Target, a DUF433 domain-containing protein from the PVC group: MATTAYRYLVRLPGVCQERTIVEGTRIGVHDVVGLIVNGATLEDVLRSFPDLSRAQVYECLAYYEDHRTEIDALVADQMAGPSA

Starting binder, a nanobody: QVQLQESGGGLEQAGDSLRLSCAASGLTSSGNMSGWFRQAPGKEREFVAYISQRVGSTYYTNSVKGRFTISRDNAKNTVYLQMNSLKPEDTAVYYCARQEIIRSPGGVEFPPYWGQGTQVTVSS

This is the structural model for those sequences.
């Protein structure tokens, strides 16, 4: 039960600026949430990230509900674009 | 196609209030994000605030928390930025932005659309 809160999510040293990501990928919780808040459906998310399962996507959304400030900041940064 | 028009900018004194508006037309998505960004002379464009219709949440950069409020009037398809307790460091061109989702077989994209900007100047 050691990983009980977040079965699929990790933070790794030197990976994605130590943001919370789906284990085994470079896909951040904020990448998934960013699509959803912009009106993407679950099926849209699965097409955009075909390596993710539904369970992994749902855990990203659960993480978001408990960490809104963290994830909202990252989503806001994406809206500005990489070199705007 | 989406078109954004900002209004409400002007010259204010420190401590005053100002309300910016951003009217949008050509929207095709029911779940959208709208935001305000600003660019001061000699600085990069920075995030100010966003509002998400789908999750009903707002987020603000630290320097404006408690002073600025983003809101939305869905009937008018307009997003507002109420700016209270203005400071000289709030001087900037303010841009509204909106993302419109584009669906394809390979997934989704949500390119940003930007307004032309409205100048806000705050004297001490």
């Amino acid at each position: 039960m050691a990983t009980t809160a977040y079965r699929y999510l990790v933070r790794l040293p030197g990976v994605c600026q130590e943001r919370t990501i789906v284990e085994g990928t470079r896909i951040g919780v904020h990448d998934v949430v960013g699509l959803i808040v912009n009106g993407a459906t679950l099926e849209d998310v699965l097409r955009s990230f075909p390596d993710l399962s539904r369970a992994q996507v749902y855990e990203c959304l659960a993480y978001y509900e408990d960490h809104r400030t963290e994830i909202d900041a990252l989503v806001a940064d994406q809206m500005a674009g990489p070199s705007a | 196609q989406v078109q954004l028009q900002e209004s409400g900018g002007g010259l204010e004194q420190a401590g005053d209030s100002l309300r910016l508006s951003c009217a949008a037309s050509g929207l095709t998505s029911s779940g959208n994000m709208s935001g305000w960004f600003r660019q001061a002379p000699g600085k990069e464009r920075e995030f100010v605030a966003y509002i998400s219709q789908r999750v009903g949440s707002t987020y603000y950069t630290n320097s404006v928390k408690g002073r600025f409020t983003i809101s939305r009037d869905n009937a008018k398809n307009t997003v507002y930025l109420q700016m209270n307790s203005l400071k000289p460091e709030d001087t900037a061109v303010y841009y509204c932005a909106r993302q419109e989702i584009i669906r394809s077989p390979g997934g989704v994209e949500f390119p940003p659309y930007w307004g032309q900007g409205t100048q806000v100047t705050v004297s001490s």

The site was a largely helical surface spanning target residues G34 to T41, D44 to S48 and Y64 to A80. Nanobody residues are numbered sequentially, without an antibody scheme. Every structure and binding outcome here was computed, and none was measured. Each candidate carried swaps in the binder and was compared with the parent, the best design up to that point.

The first candidate combined G35F in CDR1 with G106Q in CDR3. The starting binder had no reliable placement on the target, so neither glycine had known partners. Following these swaps, the binder was predicted to bind about as tightly as the parent. Its position remained uncertain, and neither swap was kept.

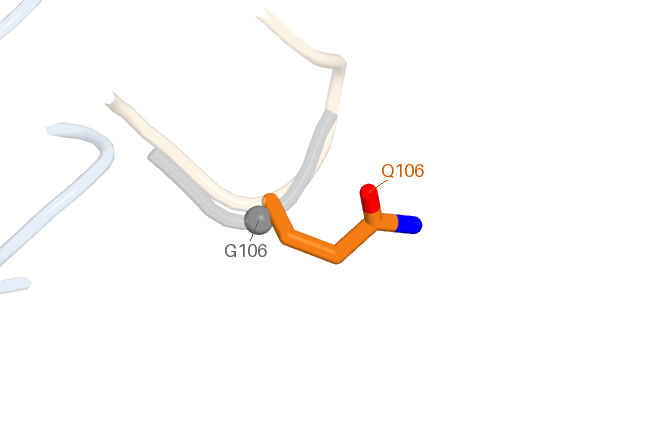
Binder swap G106Q, with no target residue near enough to draw; close-ups show old side chains in gray, new ones in orange and target residues in blue. Each close-up shows one of several predicted models, with close polar atoms joined by dashes; the text follows the consensus of the predictions, so the two can differ.

P112T replaced a CDR3 proline, likewise without known partners. This candidate outperformed the parent in predicted binding and took its place. The binder now had a defined pose, with T112 hydrogen-bonded to the backbone of target M79. Threonine offers a hydrogen-bond donor that proline lacks, which may have helped anchor the loop.

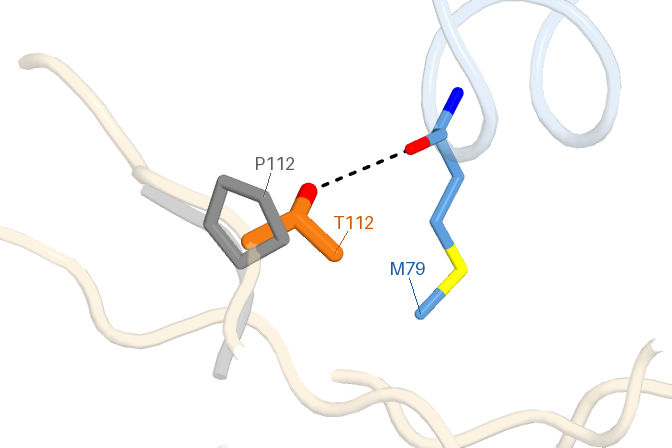
Binder swap P112T beside target M79.

Next, T112F was paired with R103Y, also in CDR3. Besides T112's bond, these positions supplied a salt bridge from R103 to target D44 and a hydrogen bond to the target's G39 backbone. With both swaps, the modelled binder held the target far less firmly. No dependable pose remained. Tyrosine lacks the charge and phenylalanine the hydroxyl, so either loss could have been responsible.

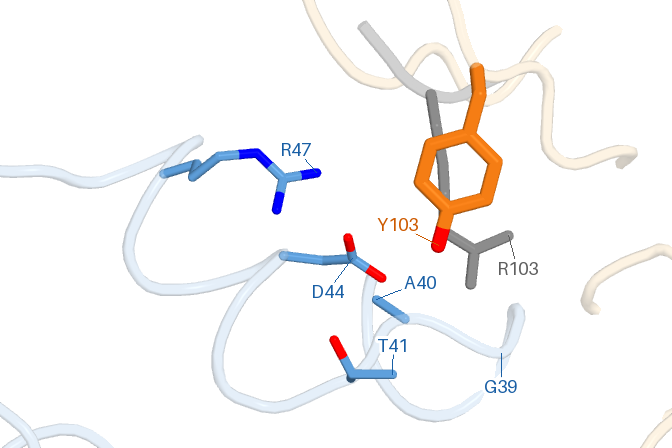
Binder swap R103Y, laid onto the parent's pose, with target G39, A40, T41, D44 and R47.

G35L and R54L followed. Binder G35 grazed target M79, while R54 in CDR2 lay against target I36, V37 and G39. I'd call the pair a heavy loser for predicted binding. The model could no longer place the binder with confidence. Crowding at position 35 or the loss of arginine's long reach might explain this.

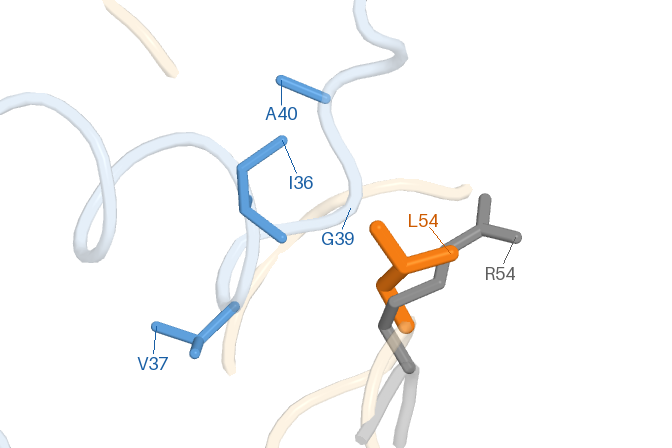
Binder swap R54L with target I36, V37, G39 and A40.

V55Y enlarged a CDR2 valine that rested on target V37. Its computed effect on binding was a probable wash, and the parent stayed. The ring reached target I36 and Y64 as well, but binder F110 lost touch with target G34, perhaps offsetting the gain.

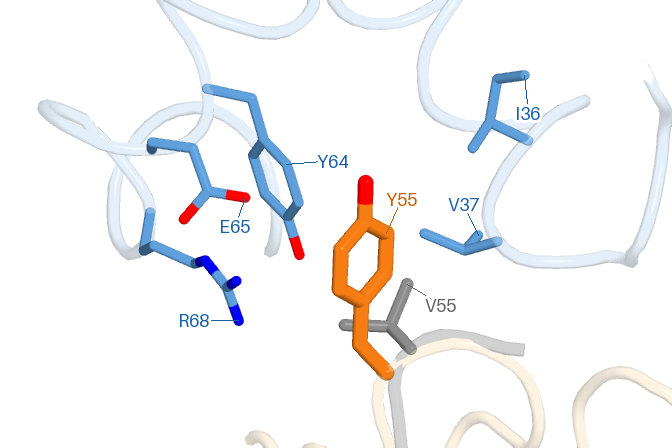
Binder swap V55Y with target I36, V37, Y64, E65 and R68.

Then came N32K in CDR1 and S52G in CDR2. N32 brushed target V37 and N38, and S52 hydrogen-bonded to the backbone of that valine. Following these swaps, the binder was expected to bind far less tightly. Its pose became unresolved. Glycine cannot supply serine's hydroxyl and loosens a loop, although the added lysine may also have interfered.

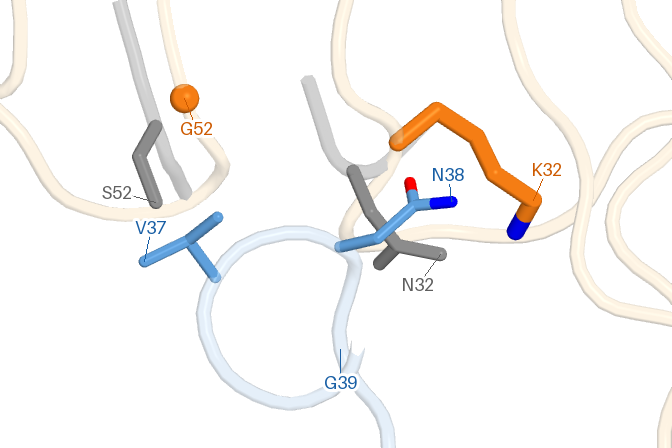
Binder swaps N32K and S52G with target V37, N38 and G39.

S104A and V108N both changed CDR3. S104 skimmed target R47, while V108 contacted target L35 and D44 and bonded through its backbone to target S48. This candidate matched the parent in predicted binding and was set aside. Neither new residue kept a steady contact, but the pose shifted and binder Y50 and Q53 formed hydrogen bonds to target N38, possibly compensating.

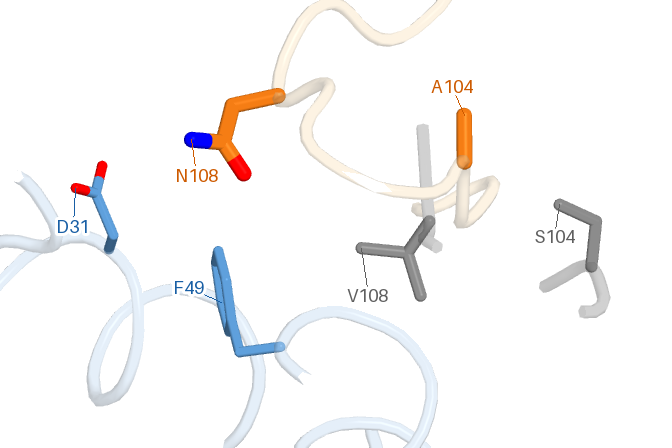
Binder swaps V108N and S104A with target D31 and F49, the parent laid onto the new pose.

Another candidate joined G31N in CDR1 to F110L in CDR3. G31 had no lasting partner, and F110 sat against target G34, L35 and N38. With these swaps, the modelled binder held the target more firmly and became the parent. N31 lightly touched target N38 and G39, while L110 retained target L35 and N38. Leucine may have fitted more easily, or asparagine steadied CDR1; their effects were never separated.

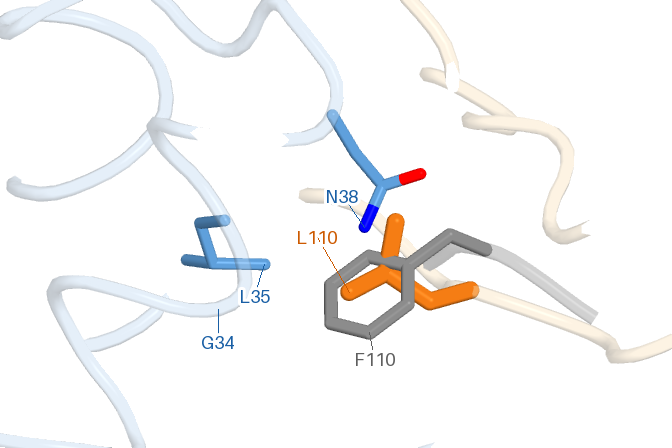
Binder swap F110L with target G34, L35 and N38.

M33T in CDR1 came with I101L in CDR3. M33 reached target V75 and M79 and bonded through its backbone to target N38; I101 leaned on target A40. I'd call the pair neutral for predicted binding, and it was not kept. L101 preserved its contact. T33 traded methionine's reach for packing on target V37 and N38 and another hydrogen bond to the latter. Binder Y50 lost its bond to target D72, so gains and losses may have balanced.

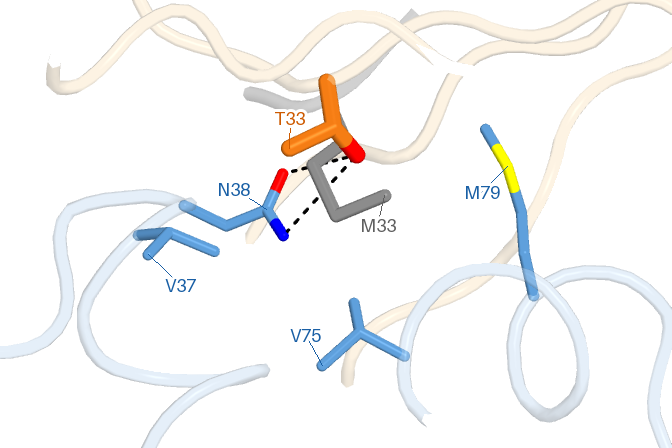
Binder swap M33T with target V37, N38, V75 and M79.

M33T was then combined with V55Y, in a parent where M33 still touched target N38, V75 and M79, and V55 only target V37. The computed verdict on binding was a probable improvement, and both swaps were carried forward. T33 again engaged target V37 and N38, Y55 spread over target I36, V37, Y64 and R68, and binder R54 bonded to the target's I36 backbone. Neither swap had helped in its earlier setting, so they may have cooperated in gripping this stretch from two loops.

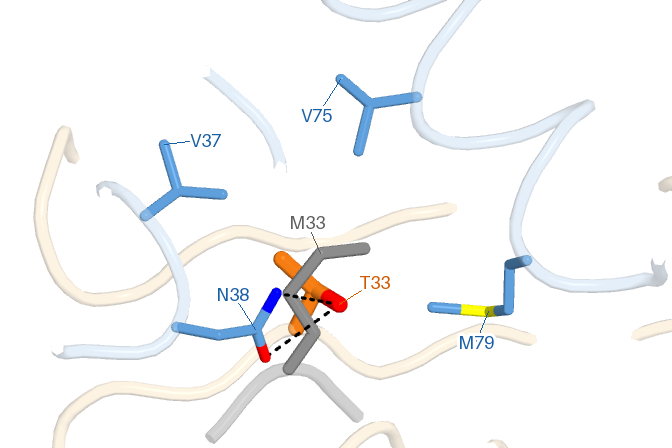
Binder swap M33T, in the candidate also carrying V55Y, with target V37, N38, V75 and M79.

I101L was tried alone, with the isoleucine still against target A40. Following this swap, the binder was predicted to bind as tightly as the parent, which was retained. Leucine made the same contact, suggesting that this small nonpolar patch accepted either branching pattern.

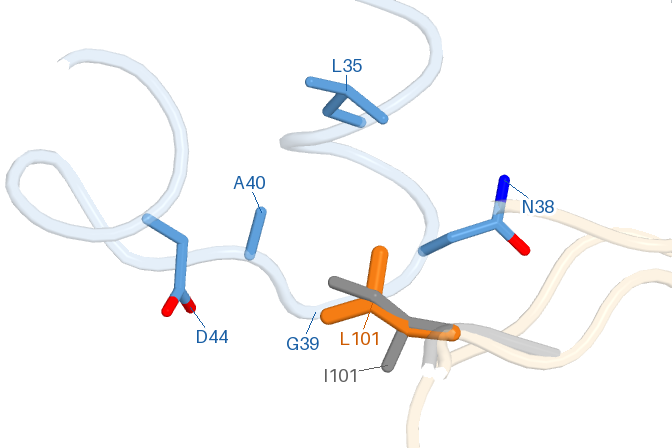
Binder swap I101L with target L35, N38, G39, A40 and D44.

Q53F in CDR2 accompanied Q99M in CDR3. Q53 had no consistent partner, and Q99 touched target M79. This candidate underperformed the parent in predicted binding. F53 only grazed target V37. M99 added target N38 and Q78, but binder T33 stopped packing on target V37 and N38, which may have cost more.

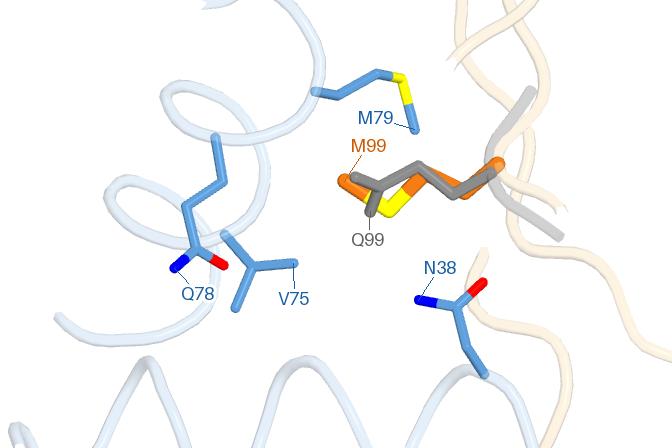
Binder swap Q99M with target N38, V75, Q78 and M79.

G35Q and Y55K altered the glycine beside target M79 and the tyrosine covering target I36, V37, Y64 and R68. With these swaps, the modelled binder held the target far less firmly. Q35 reached target A76 and M79, but K55 made only a backbone bond to target R68, and binder R54 left target I36 and V37. Losing the ring, adding charge near an arginine or filling the glycine's space could each have contributed.

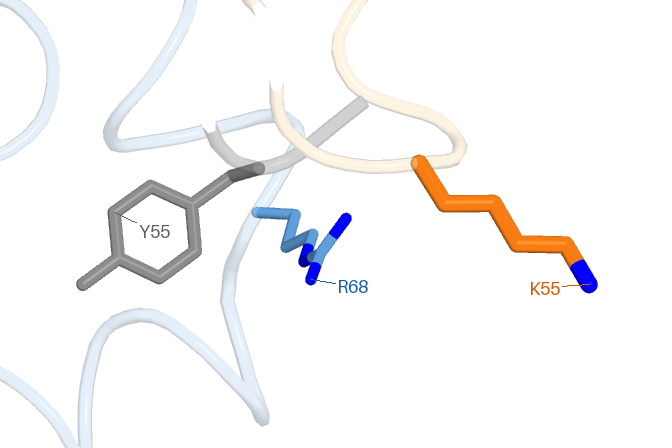
Binder swap Y55K with target R68, the parent laid onto the new pose.

Y55F removed that same tyrosine's hydroxyl, while G106Q replaced a glycine in faint contact with target R47. I'd call them neutral for predicted binding, and the parent stood. F55 kept the tyrosine's partners and added a backbone bond to target R68; Q106 merely skimmed target R47 and S48. The ring apparently mattered more than its hydroxyl.

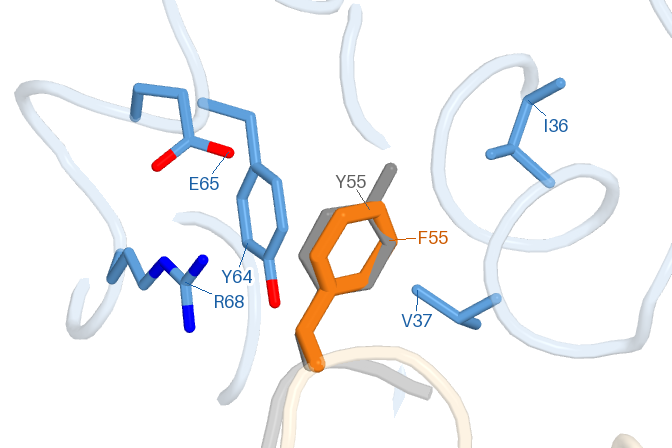
Binder swap Y55F with target I36, V37, Y64, E65 and R68.

E100H and V108G both fell in CDR3. E100 brushed target N38, while V108 packed against target D44 and bonded through its backbone to target S48. Their computed effect on binding was a probable impairment. H100 remained marginal, and G108 kept the bond but lost the packing. Since V108N had shed that packing without penalty in a shifted pose, glycine's flexibility or the lost charge at position 100 may also have mattered.

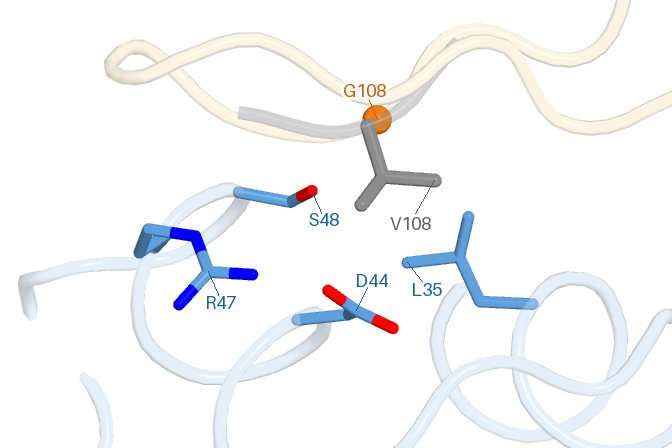
Binder swap V108G with target L35, D44, R47 and S48.

Q99M was also tested by itself, replacing the glutamine against target M79. Following this swap, the binder was expected to bind less tightly. Methionine added target N38, but binder T33 again lost its packing on target V37 and N38, along with its backbone bond to the latter. Despite new hydrogen bonds elsewhere, M99 seemed to disturb a better arrangement.

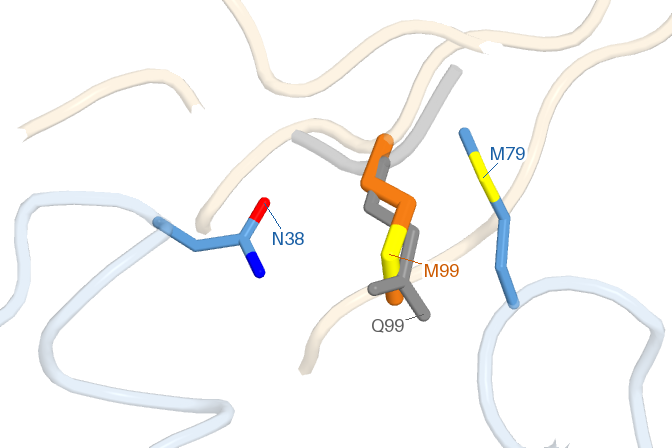
Binder swap Q99M with target N38 and M79.

N31S was paired with the reversion T33M. N31 lightly touched target V37 to G39, and T33 packed on target V37 and N38 and hydrogen-bonded to the latter. This candidate underperformed the parent in predicted binding. S31 stayed peripheral, while M33 returned to target V75 and M79, giving up threonine's side-chain bond. Binder R54 and Y55 lost their respective contacts with the target's I36 backbone and R68. This fitted the proposed cooperation, though N31S could have shared the blame.

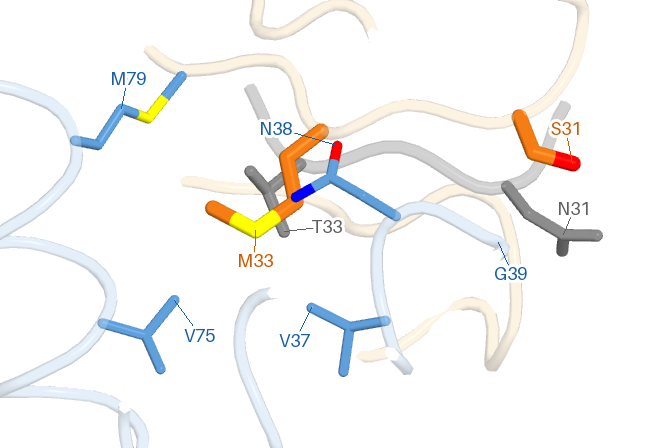
Binder swaps T33M and N31S with target V37, N38, G39, V75 and M79.

The best design overall carried G31N, M33T, V55Y, F110L and P112T. It was predicted to bind far better than the start, with moderate confidence in its interface.

Final sequence: QVQLQESGGGLEQAGDSLRLSCAASGLTSSNNTSGWFRQAPGKEREFVAYISQRYGSTYYTNSVKGRFTISRDNAKNTVYLQMNSLKPEDTAVYYCARQEIIRSPGGVELPTYWGQGTQVTVSS

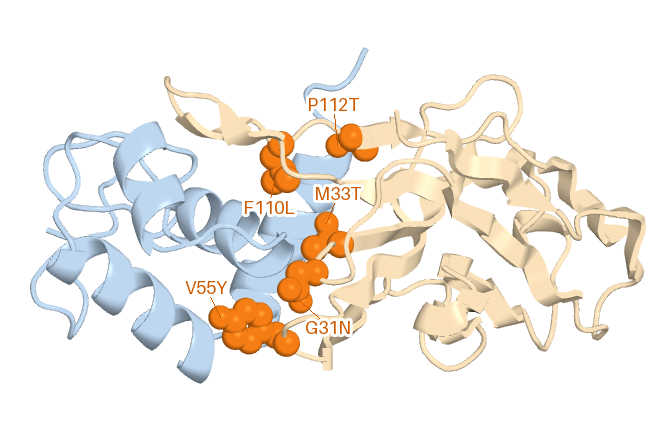
The final complex, with the target pale blue, the binder pale orange and side chains differing from the start as orange spheres.

For this target, the predictions favored a close grip on its I36 to A40 stretch. In the binder, that meant a small hydroxyl-bearing residue at 33 facing target N38, together with an aromatic ring at 55 extending toward target Y64 and R68. Binder R54 bonded to the backbone of this stretch, leucine at 110 covered target L35 and N38, and either isoleucine or leucine served at 101. On one flank, binder R103 paired with target D44. On the other, threonine at 112 bonded to the target's M79 backbone, while binder F37, F47, Y50, Y59 and W114, none of them varied, lined the target helix from T69 to A80.

The predictions argued against methionine at binder position 99. From paired swaps only, they also cautioned against losing the binder's R54, R103, S52 or T112, enlarging its G35, or placing lysine at 55 or glycine at 108. Added contacts did not ensure better predicted binding, particularly when neighbouring residues lost theirs.